# Antibody Fv against bacterial phosphoribosyl-AMP cyclohydrolase

The target is phosphoribosyl-AMP cyclohydrolase from Bacteria, an enzyme of histidine biosynthesis; the chain shown may be one domain of it. The binder is an antibody Fv, made of a VH and a VL domain. All structures here are models, and every effect on binding is a computed judgement, taken from how a structure prediction model rates the interface, not a measurement.

Target sequence: MTHDEIDLERLVKFNSDGLVPAIVQDSTNNEVLMMAWMNLESLRLTLSSGRTWFYSRSRQELWAKGDTSGAIQEVMSLLYDCDGDTLLIKVIQRGSGACHTGNYSCFYRDLIADSKMAS

Starting binder, VH then VL: VH: QVQLVESGGGVVQPGRSLRLSCAASGFEIFYHAMHWVRQAPGKGLEWVAVIEPGYGKKSYIESVKGRFTISRDNSKNTLYLQMNSLRVEDTAVYYCALDSGYFLQGIKNWGQGTLVTVSS VL: DVVMTQSPLSLAVTLGQPASISCRSTQSLLHSNGYSLLNWFQQRPGQSPRRLIYKASNRDSGVPDRFSGSESGTDFTLKISRVEAEDVGLYYCMQNLQYPYTFGQGTKVEIK

Predicted starting complex, target first:
């Protein structure tokens, strides 16, 4: 670790799988866009590149958000909570949005309304 | 401390190839954009290529596309520039450069440079 | 490509007097983070470049406070408040907003 690098492991508490949840929020209107998991490598890449990188548990690999679609999330600030076990990343969301379904936010389905319709 | 040490320069004829190396220490090149910048004798600085952190996406100036390949070996912490089909106008000191920009601060650290001379 | 134009290309300065170098960009260098993405480098004779300024006005660690950077729109200025003998060399601006990164032509600073 260089003299200028941040000691992330003292500040961020990763779980037993080496992961921390990251909430992604639109920096301009405060809309919560998505939640994804990060490991130490994806957090370091996020900080050094200025765009969000995550860890996929199912694919067991790092991934750069928006790499294929152009829906890149440019990091404006990165906050951690009082226990250090959750991150809040404020971003400028490029492209059509954060959700692979085409929505700007991944949080667009109403569980209460939809569960009543299903009954 | 950050150190960048270039090697592999020399005198070659037009149309030949050289591979430049840059041994990095004090940081891990996987996490940083790494650049090649060149300076022809008595001339200004010219950006040549970058390899981005993570996936290692590459970009080049137009004049070297198809002839030069930037690459890295993360296990050896070493950056490379493969230079094929060399031309007289490629004559320059080649610098390895670290983009240690936390949030886009640009190029911070430079190696000592290695001279490439292309002449018949 | 973003074109960076420096002026003057050569500058002779008396020791202890101020020096000013201008750099103009063909487009805004302002990033969505609120900073203009411009570096200033010093290259002493026979040496590698050394960063003086990043983000147009932020002085790098270990750089004397006689060096300062400022901006107005697409015009950028490097000032040396009192030139010293060790300040002889070439000075370059560089934009890092987009690839290819592009440099100004350089300004040669000499003591007269």
């Amino acid at each position: 670790m260089t003299h200028d690098e941040i000691d992330l492991e003292r500040l961020v508490k990763f779980n037993s799988d080496g992961l921390v949840p990251a909430i992604v929020q639109d920096s301009t209107n405060n809309e919560v866009l998505m939640m994804a998991w990060m490991n130490l490598e994806s957090l370091r890449l996020t900080l050094s590149s200025g765009r969000t990188w995550f860890y996929s548990r199912s694919r067991q690999e790092l991934w750069a958000k928006g790499d294929t679609s152009g829906a890149i999330q440019e990091v404006m600030s990165l906050l951690y909570d009082c226990d250090g076990d959750t991150l809040l990343i404020k971003v400028i969301q490029r492209g059509s949005g954060a959700c692979h379904t085409g929505n700007y936010s991944c949080f667009y389905r109403d569980l209460i309304a939809d569960s009543k319709m299903a009954s | 401390q950050v150190q960048l040490v270039e090697s592999g320069g020399g005198v070659v004829q037009p149309g030949r190839s050289l591979r430049l190396s840059c041994a990095a220490s004090g940081f891990e090149i996987f996490y940083h954009a790494m650049h090649w910048v060149r300076q022809a004798p008595g001339k200004g600085l010219e950006w040549v290529a970058v390899i981005e952190p993570g996936y290692g996406k590459k970009s080049y100036i137009e004049s070297v596309k198809g002839r030069f390949t930037i690459s890295r070996d993360n296990s050896k912490n070493t950056l490379y520039l493969q230079m094929n089909s060399l031309r007289v106008e490629d004559t320059a000191v080649y610098y390895c450069a670290l983009d240690s920009g936390y949030f886009l601060q640009g190029i911070k650290n430079w190696g000592q440079g290695t001279l490439v001379t292309v002449s018949s | 490509d973003v074109v960076m134009t420096q002026s003057p290309l050569s500058l002779a300065v008396t020791l202890g007097q101020p020096a000013s170098i201008s750099c103009r960009s063909t487009q805004s260098l302002l990033h969505s983070n609120g900073y203009s993405l411009l570096n200033w480098f010093q290259q002493r004779p026979g040496q590698s470049p050394r960063r003086l300024i990043y983000k147009a006005s932020n002085r790098d660690s270990g750089v004397p406070d006689r060096f300062s950077g400022s901006e107005s729109g697409t015009d950028f200025t490097l000032k040396i408040s009192r030139v010293e003998a060790e300040d002889v060399g070439l000075y370059y601006c560089m934009q890092n907003l987009q690839y290819p990164y592009t440099f100004g032509q350089g300004t040669k600073v000499e003591i007269k």

Residues are numbered sequentially along each chain shown.

## The site and the starting interface

The target surface combines a helix (Glu41, Arg44, Leu45, Leu47, Ser48, Ser49) with neighbouring strands (Trp53, Leu62, Trp63, Ala64, Val75, Met76, Leu78). Asp67 sits in a loop at one side, and the N-terminal loop lies nearby. The surface is largely greasy, with charges around it.

VH does most of the work in the starting model. In CDR-H1, Glu28 forms a salt bridge with target Arg44, Phe30 packs on Leu45 and Leu62, and Tyr31 covers Glu41, Arg44 and Leu45 while its backbone hydrogen-bonds to Ser48. In CDR-H2, Tyr55 packs on Trp53, Ala64 and Asp67, and its side chain hydrogen-bonds to the backbone of Leu62 and Ala64; Lys57 pairs with Asp67. In CDR-H3, Tyr102 rests on Leu47 and Phe103 on Val75. VL adds Ser32, hydrogen-bonded to Glu74, and Asn33, against Met76.

## CDR-H1 and CDR-H2 over the helix and strands

Binding is evaluated for VH Glu28Gln + VH Tyr55Asn, which is predicted to hurt binding. Glu28 gives up its salt bridge, as the neutral Gln28 only grazes target Arg44. Asn55 keeps Trp53 and hydrogen-bonds to Asp67, but loses the packing on Ala64 and the bonds to the Leu62 and Ala64 backbone. Lost charge pairing and lost aromatic surface are both likely contributors, and the pair cannot be separated. The template is unchanged.

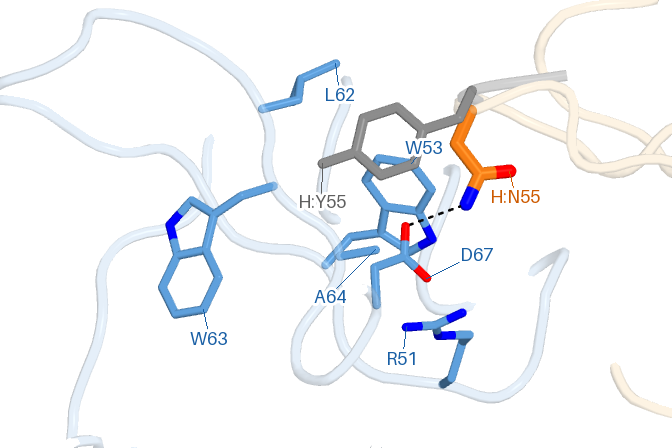
Close-up of VH Tyr55Asn, old side chain gray and new one orange, with target residues Arg51, Trp53, Leu62, Trp63, Ala64 and Asp67 in blue. Throughout, dashed lines are the polar contacts of just the one model drawn; the text follows the consensus of the predictions, so the two can differ.

Introducing VH Tyr31Phe + VH Phe103Tyr into the binder decreases its predicted affinity for the target. Phe31 keeps every listed contact of Tyr31, including the backbone bond to Ser48. Tyr103, however, no longer holds Val75, perhaps because its added hydroxyl suits that greasy spot less well. New contacts from Pro53 to Ser49, and from the Tyr102 backbone to Leu47 and Ser48, do not make up the difference. The starting design remains the template.

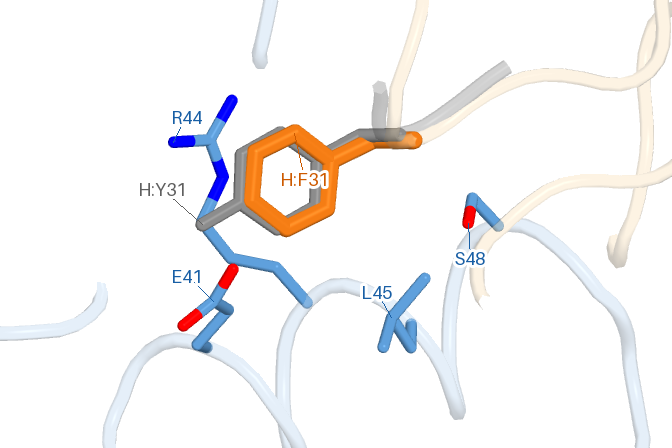
Close-up of VH Tyr31Phe with target residues Glu41, Arg44, Leu45 and Ser48.

For the VH Phe30Trp + VH Phe103Leu mutant, the predicted binding affinity declines. Phe30 packs on target Leu45 and Leu62; Trp30 trades both for a hydrogen bond to Glu41. Leu103 loses Val75, and Tyr55 loses its bond to the Ala64 backbone. The likely cost is greasy contact given up at two places, though either swap could dominate. Neither is carried forward.

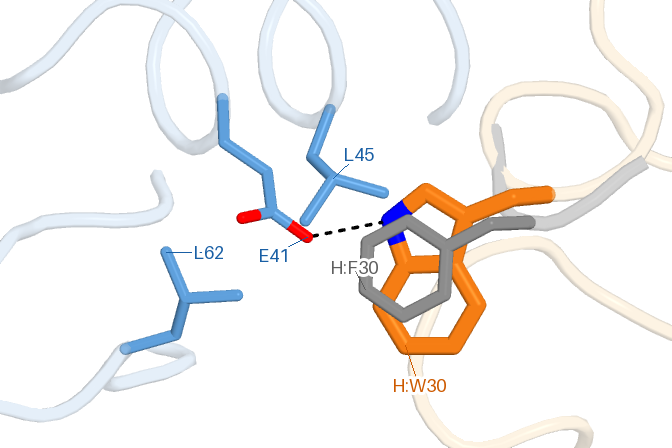
Close-up of VH Phe30Trp with target residues Glu41, Leu45 and Leu62.

Binding strength for the VH Tyr31His + VH Gly54Met mutant seems far lower than for the template, by prediction. Tyr31 is a central CDR-H1 contact, while Gly54 only grazes Leu45 and Trp53. The model does not place the mutant reliably, so its new contacts cannot be read. A smaller ring at 31 and a bulkier side chain at 54 are both plausible causes. The template stands.

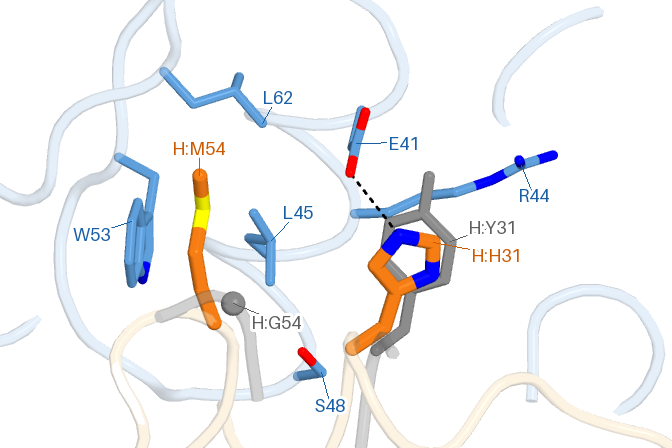
Close-up of VH Tyr31His and VH Gly54Met with target residues Glu41, Arg44, Leu45, Ser48, Trp53 and Leu62.

Binding is evaluated for VH Phe30Met + VH Tyr102Met, which is expected to hurt binding. Met30 makes only slight contact with target Glu41 and Leu45, and the Leu62 packing is gone. Met102 still packs on Leu47 and even gains backbone bonds to Leu47 and Ser48. The weaker grip at 30 is therefore the more visible loss, though the swaps are not tested apart. The template keeps both aromatics.

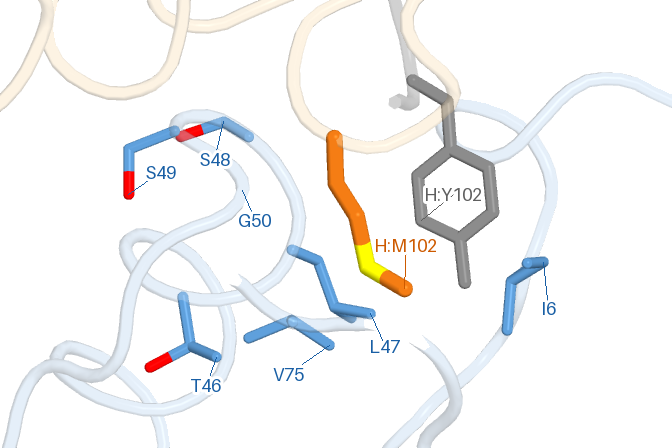
Close-up of VH Tyr102Met with target residues Ile6, Thr46, Leu47, Ser48, Ser49, Gly50 and Val75.

Introducing VH Tyr31Phe + VH Gly54Ala into the binder sharply decreases its predicted affinity for the target. Phe31 again keeps the listed contacts of Tyr31, and Ala54 now packs on Leu45 and Trp53. Around them, Phe30 loses Leu45, and Tyr55 loses Asp67 and its bond to the Ala64 backbone. The added methyl may crowd this tight spot, but the pairing leaves that open. Both swaps are dropped.

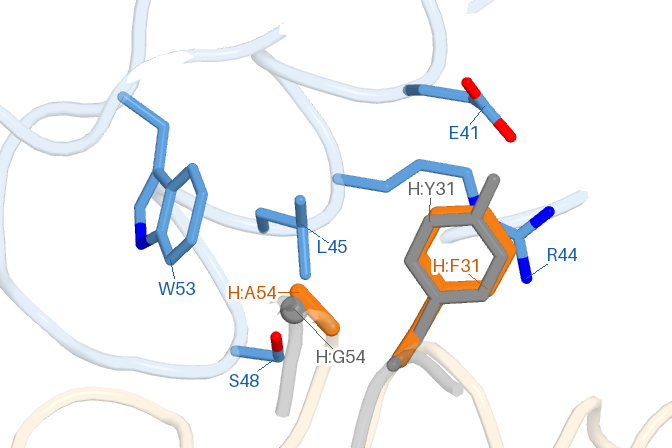
Close-up of VH Tyr31Phe and VH Gly54Ala with target residues Glu41, Arg44, Leu45, Ser48 and Trp53.

For the VH Tyr31Arg + VH Tyr55Pro mutant, the predicted binding affinity declines steeply. The swaps remove two aromatic side chains, one facing the helix and one facing the strands, and Pro55 cannot supply the side-chain hydrogen bonds of Tyr55. The modelled pose is too uncertain to show what replaces them. Losing both anchors probably matters, but their shares are unknown. The starting design is still the template.

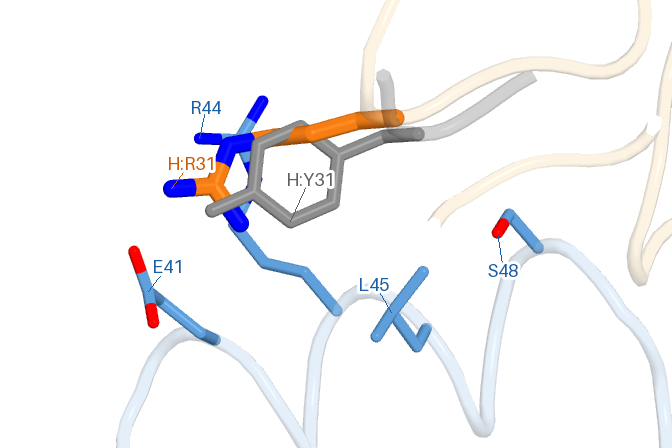
Close-up of VH Tyr31Arg, laid onto the earlier design's pose, with target residues Glu41, Arg44, Leu45 and Ser48.

## The CDR-H3 tip and CDR-L1

Binding strength for the VH Gly101Glu + VL Asn33Ser mutant seems higher than for the template, by prediction. Gly101 only grazes target Ser48, whereas Glu101 forms a backbone-to-backbone hydrogen bond with it, and Phe103 gains a similar bond with Leu47. On VL, Ser33 touches Met76 more lightly than Asn33 does, and Ser32 loses its bond to Glu74. The firmer CDR-H3 contacts probably outweigh the VL losses. Both swaps enter the template.

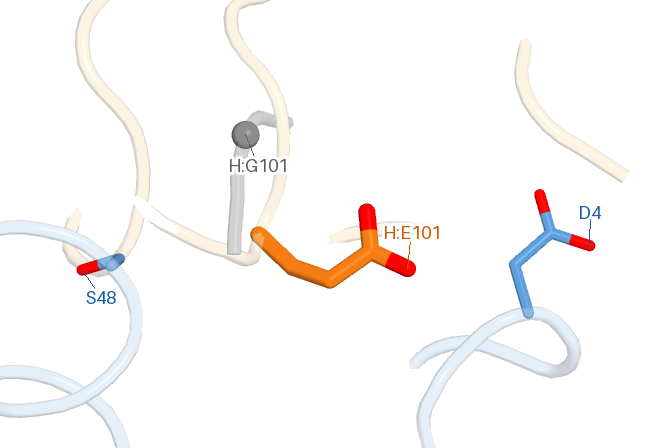
Close-up of VH Gly101Glu, with the old binder laid onto the new pose, and target residues Asp4 and Ser48.

Binding is evaluated for VH Glu101Ser + VH Lys108Asn, which is predicted to hurt binding. Ser101 keeps the backbone bond to target Ser48 and adds packing on Ser49. Phe103 loses its backbone bond to Leu47 and its packing on Gly50 and Val75, while Asn108 loses a slight touch on Asp4. The loss of Phe103's greasy contacts is the likeliest reason. Glu101 and Lys108 stay.

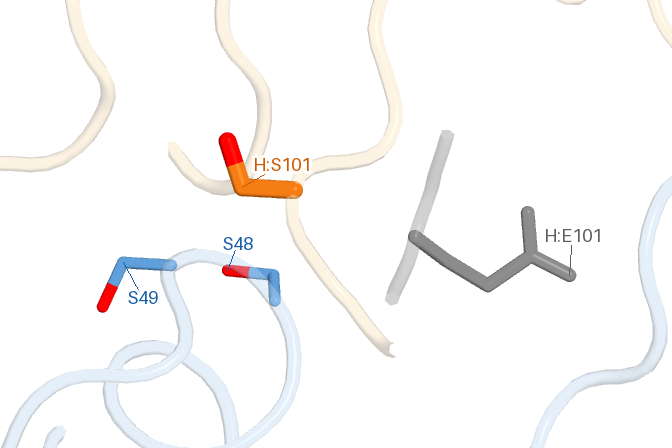
Close-up of VH Glu101Ser, with the old binder laid onto the new pose, and target residues Ser48 and Ser49.

## The start of CDR-H1

Introducing VH Gly26Lys + VH Phe27Tyr into the binder increases its predicted affinity for the target. Gly26 merely brushes target Met1 and Thr2, and Lys26 has no steady contact; position 27 has none before or after. The contacts do not explain the gain. Both swaps join Glu101 and VL Ser33 in the template.

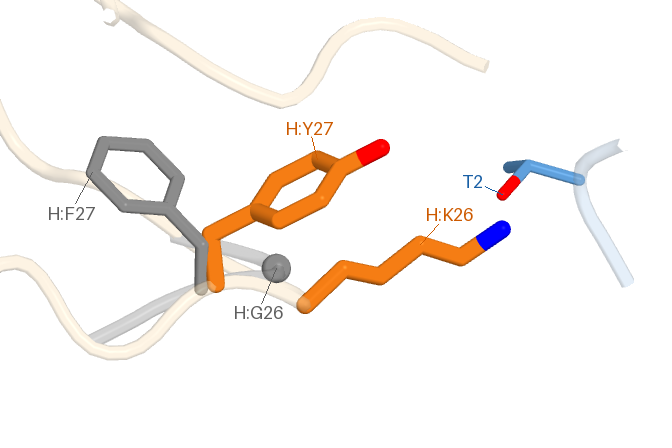
Close-up of VH Gly26Lys and VH Phe27Tyr with target residue Thr2.

For the VH Tyr27Phe + VH Glu101Gly mutant, the predicted binding affinity declines. Phe27 lightly touches target Thr2. Gly101 loses the backbone bond to Ser48, and Phe103 loses its own to Leu47, the reverse of what appears when Glu101 is introduced. That points to position 101, but does not prove it, since 27 changes too. The template keeps Tyr27 and Glu101.

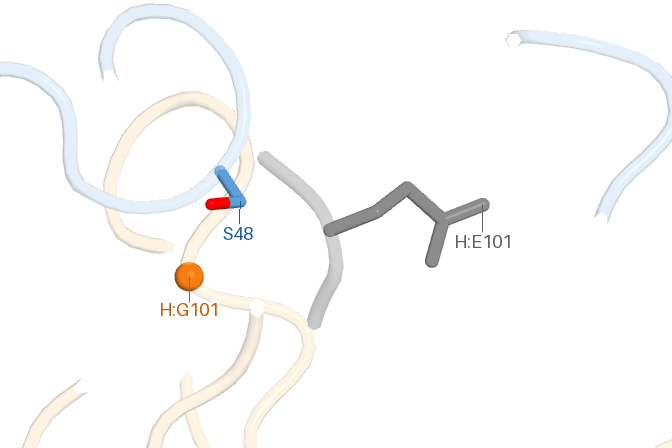
Close-up of VH Glu101Gly, with the old binder laid onto the new pose, and target residue Ser48.

## CDR-H3 and its neighbours

Binding strength for the VH Lys108Asn + VL His31Lys mutant seems about level with the template, by prediction. Position 108 has no steady target contact in either model, and VL Lys31 swaps a light touch on Met76 for one on Glu74. The backbone bond from Glu101 to Ser48 disappears, but Phe103 and Leu104 form their own to the same residue, and Leu104 packs on it. Gains and losses appear to balance. Neither swap is kept.

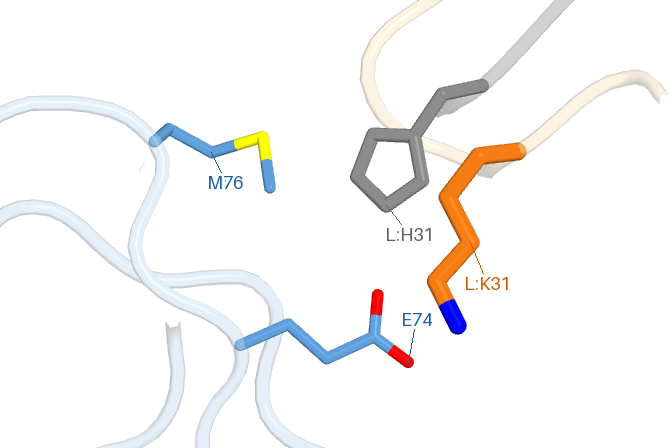
Close-up of VL His31Lys with target residues Glu74 and Met76.

Binding is evaluated for VH Tyr31Phe + VH Phe103Tyr on the current template, and it is predicted to hurt binding badly. Here Tyr31 also hydrogen-bonds to target Glu41, which Phe31 cannot do through its side chain. Phe103 packs on Leu47, Gly50 and Val75, a greasy setting where an extra hydroxyl may be unwelcome. The mutant has no dependable modelled pose, so its actual contacts stay unknown. The template does not move.

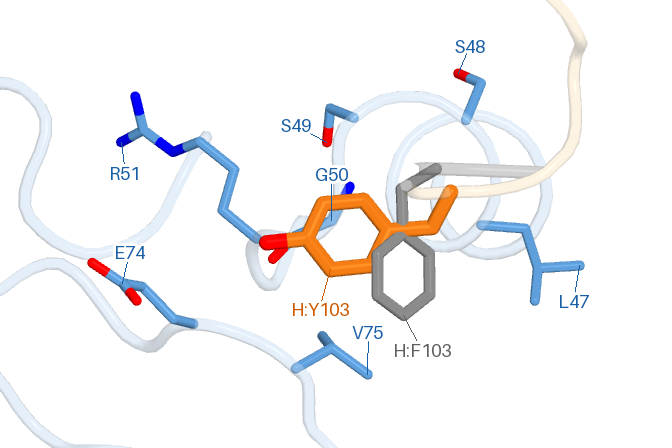
Close-up of VH Phe103Tyr, laid onto the earlier design's pose, with target residues Leu47, Ser48, Ser49, Gly50, Arg51, Glu74 and Val75.

Introducing VH Pro53Tyr + VL Ser32Glu into the binder decreases its predicted affinity for the target. Tyr53 packs on Ser48 and Ser49, and its side chain hydrogen-bonds to the Ser49 backbone, more than Pro53 manages. Tyr55 next door loses Ala64 and Asp67. VL Glu32 pairs with Arg94 and packs on Ile92, but sits near the like-charged Glu74. The local gains probably cost more elsewhere; which swap is to blame is unclear. Pro53 and VL Ser32 remain.

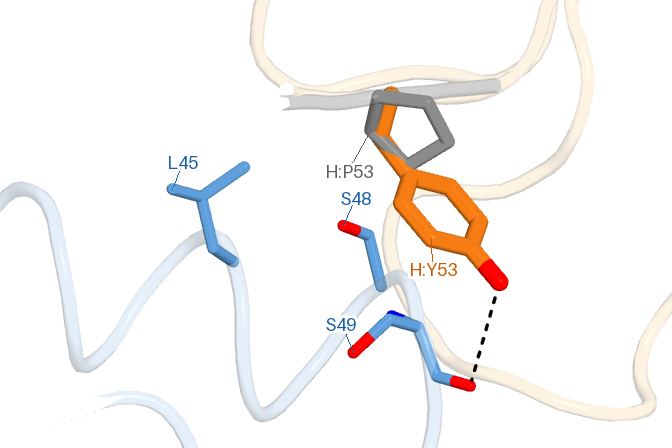
Close-up of VH Pro53Tyr with target residues Leu45, Ser48 and Ser49.

For the VH Gln105Trp + VL Ser32Gly mutant, the predicted binding affinity improves. Gln105 has no steady target contact, while Trp105 packs on Glu5 and Ile6 in the N-terminal loop. Glu101 also reaches Ile6, Pro53 gains Ser48 and Phe103 gains Ser49, against the loss of Phe30 on Leu62. VL Gly32 barely meets Met76. The broad aromatic surface of Trp105 is a likely source of the gain, though Gly32 comes with it. Both swaps are carried forward.

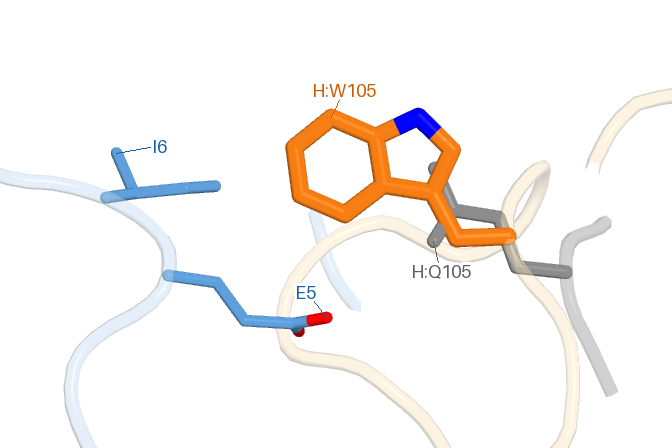
Close-up of VH Gln105Trp with target residues Glu5 and Ile6.

## The final design

This mutant is the overall best, with predicted binding far stronger than that of the starting design. It carries VH Gly26Lys + VH Phe27Tyr + VH Gly101Glu + VH Gln105Trp + VL Ser32Gly + VL Asn33Ser.

Final binder, VH then VL: VH: QVQLVESGGGVVQPGRSLRLSCAASKYEIFYHAMHWVRQAPGKGLEWVAVIEPGYGKKSYIESVKGRFTISRDNSKNTLYLQMNSLRVEDTAVYYCALDSEYFLWGIKNWGQGTLVTVSS VL: DVVMTQSPLSLAVTLGQPASISCRSTQSLLHGSGYSLLNWFQQRPGQSPRRLIYKASNRDSGVPDRFSGSESGTDFTLKISRVEAEDVGLYYCMQNLQYPYTFGQGTKVEIK

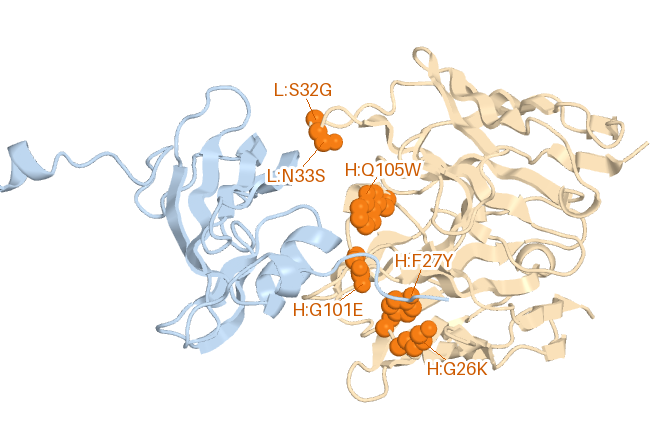
The whole final complex, with the target in pale blue, the binder in pale orange, and side chains that differ from the start as orange spheres.

## What this target wants from a binder

The predictions favor a VH-led interface built on aromatic side chains. Tyr31 belongs on the helix: Phe, His and Arg all come out worse there, always with a partner swap. Tyr55 suits the strands, where it combines ring packing with side-chain hydrogen bonds; Asn and Pro both fare worse in pairs. Phe is favored at 30 over Trp or Met, and at 103 over Tyr or Leu, with the same caution. Glu28 is worth keeping opposite target Arg44, though only one paired mutant tests it.

In CDR-H3, Glu101 is preferred to Gly or Ser in every comparison, even though its side chain lies near target Asp4 and Glu5 in the final model. Its benefit therefore seems tied to how the loop settles, not to charge attraction. Trp105 extends the greasy contact to Ile6, and Lys108 pairs with Glu5 in the final model, although Asn108 costs nothing clear in one earlier pairing.

The predictions advise against filling Gly54 or enlarging Pro53, since the tested versions coincide with weaker or unreadable contacts nearby. VL needs only light contact around Met76: small residues at 32 and 33 are tolerated, while Glu32, close to target Glu74, looks like a poor choice. Lys26 and Tyr27 are worth retaining as a pair, for reasons the contacts do not show.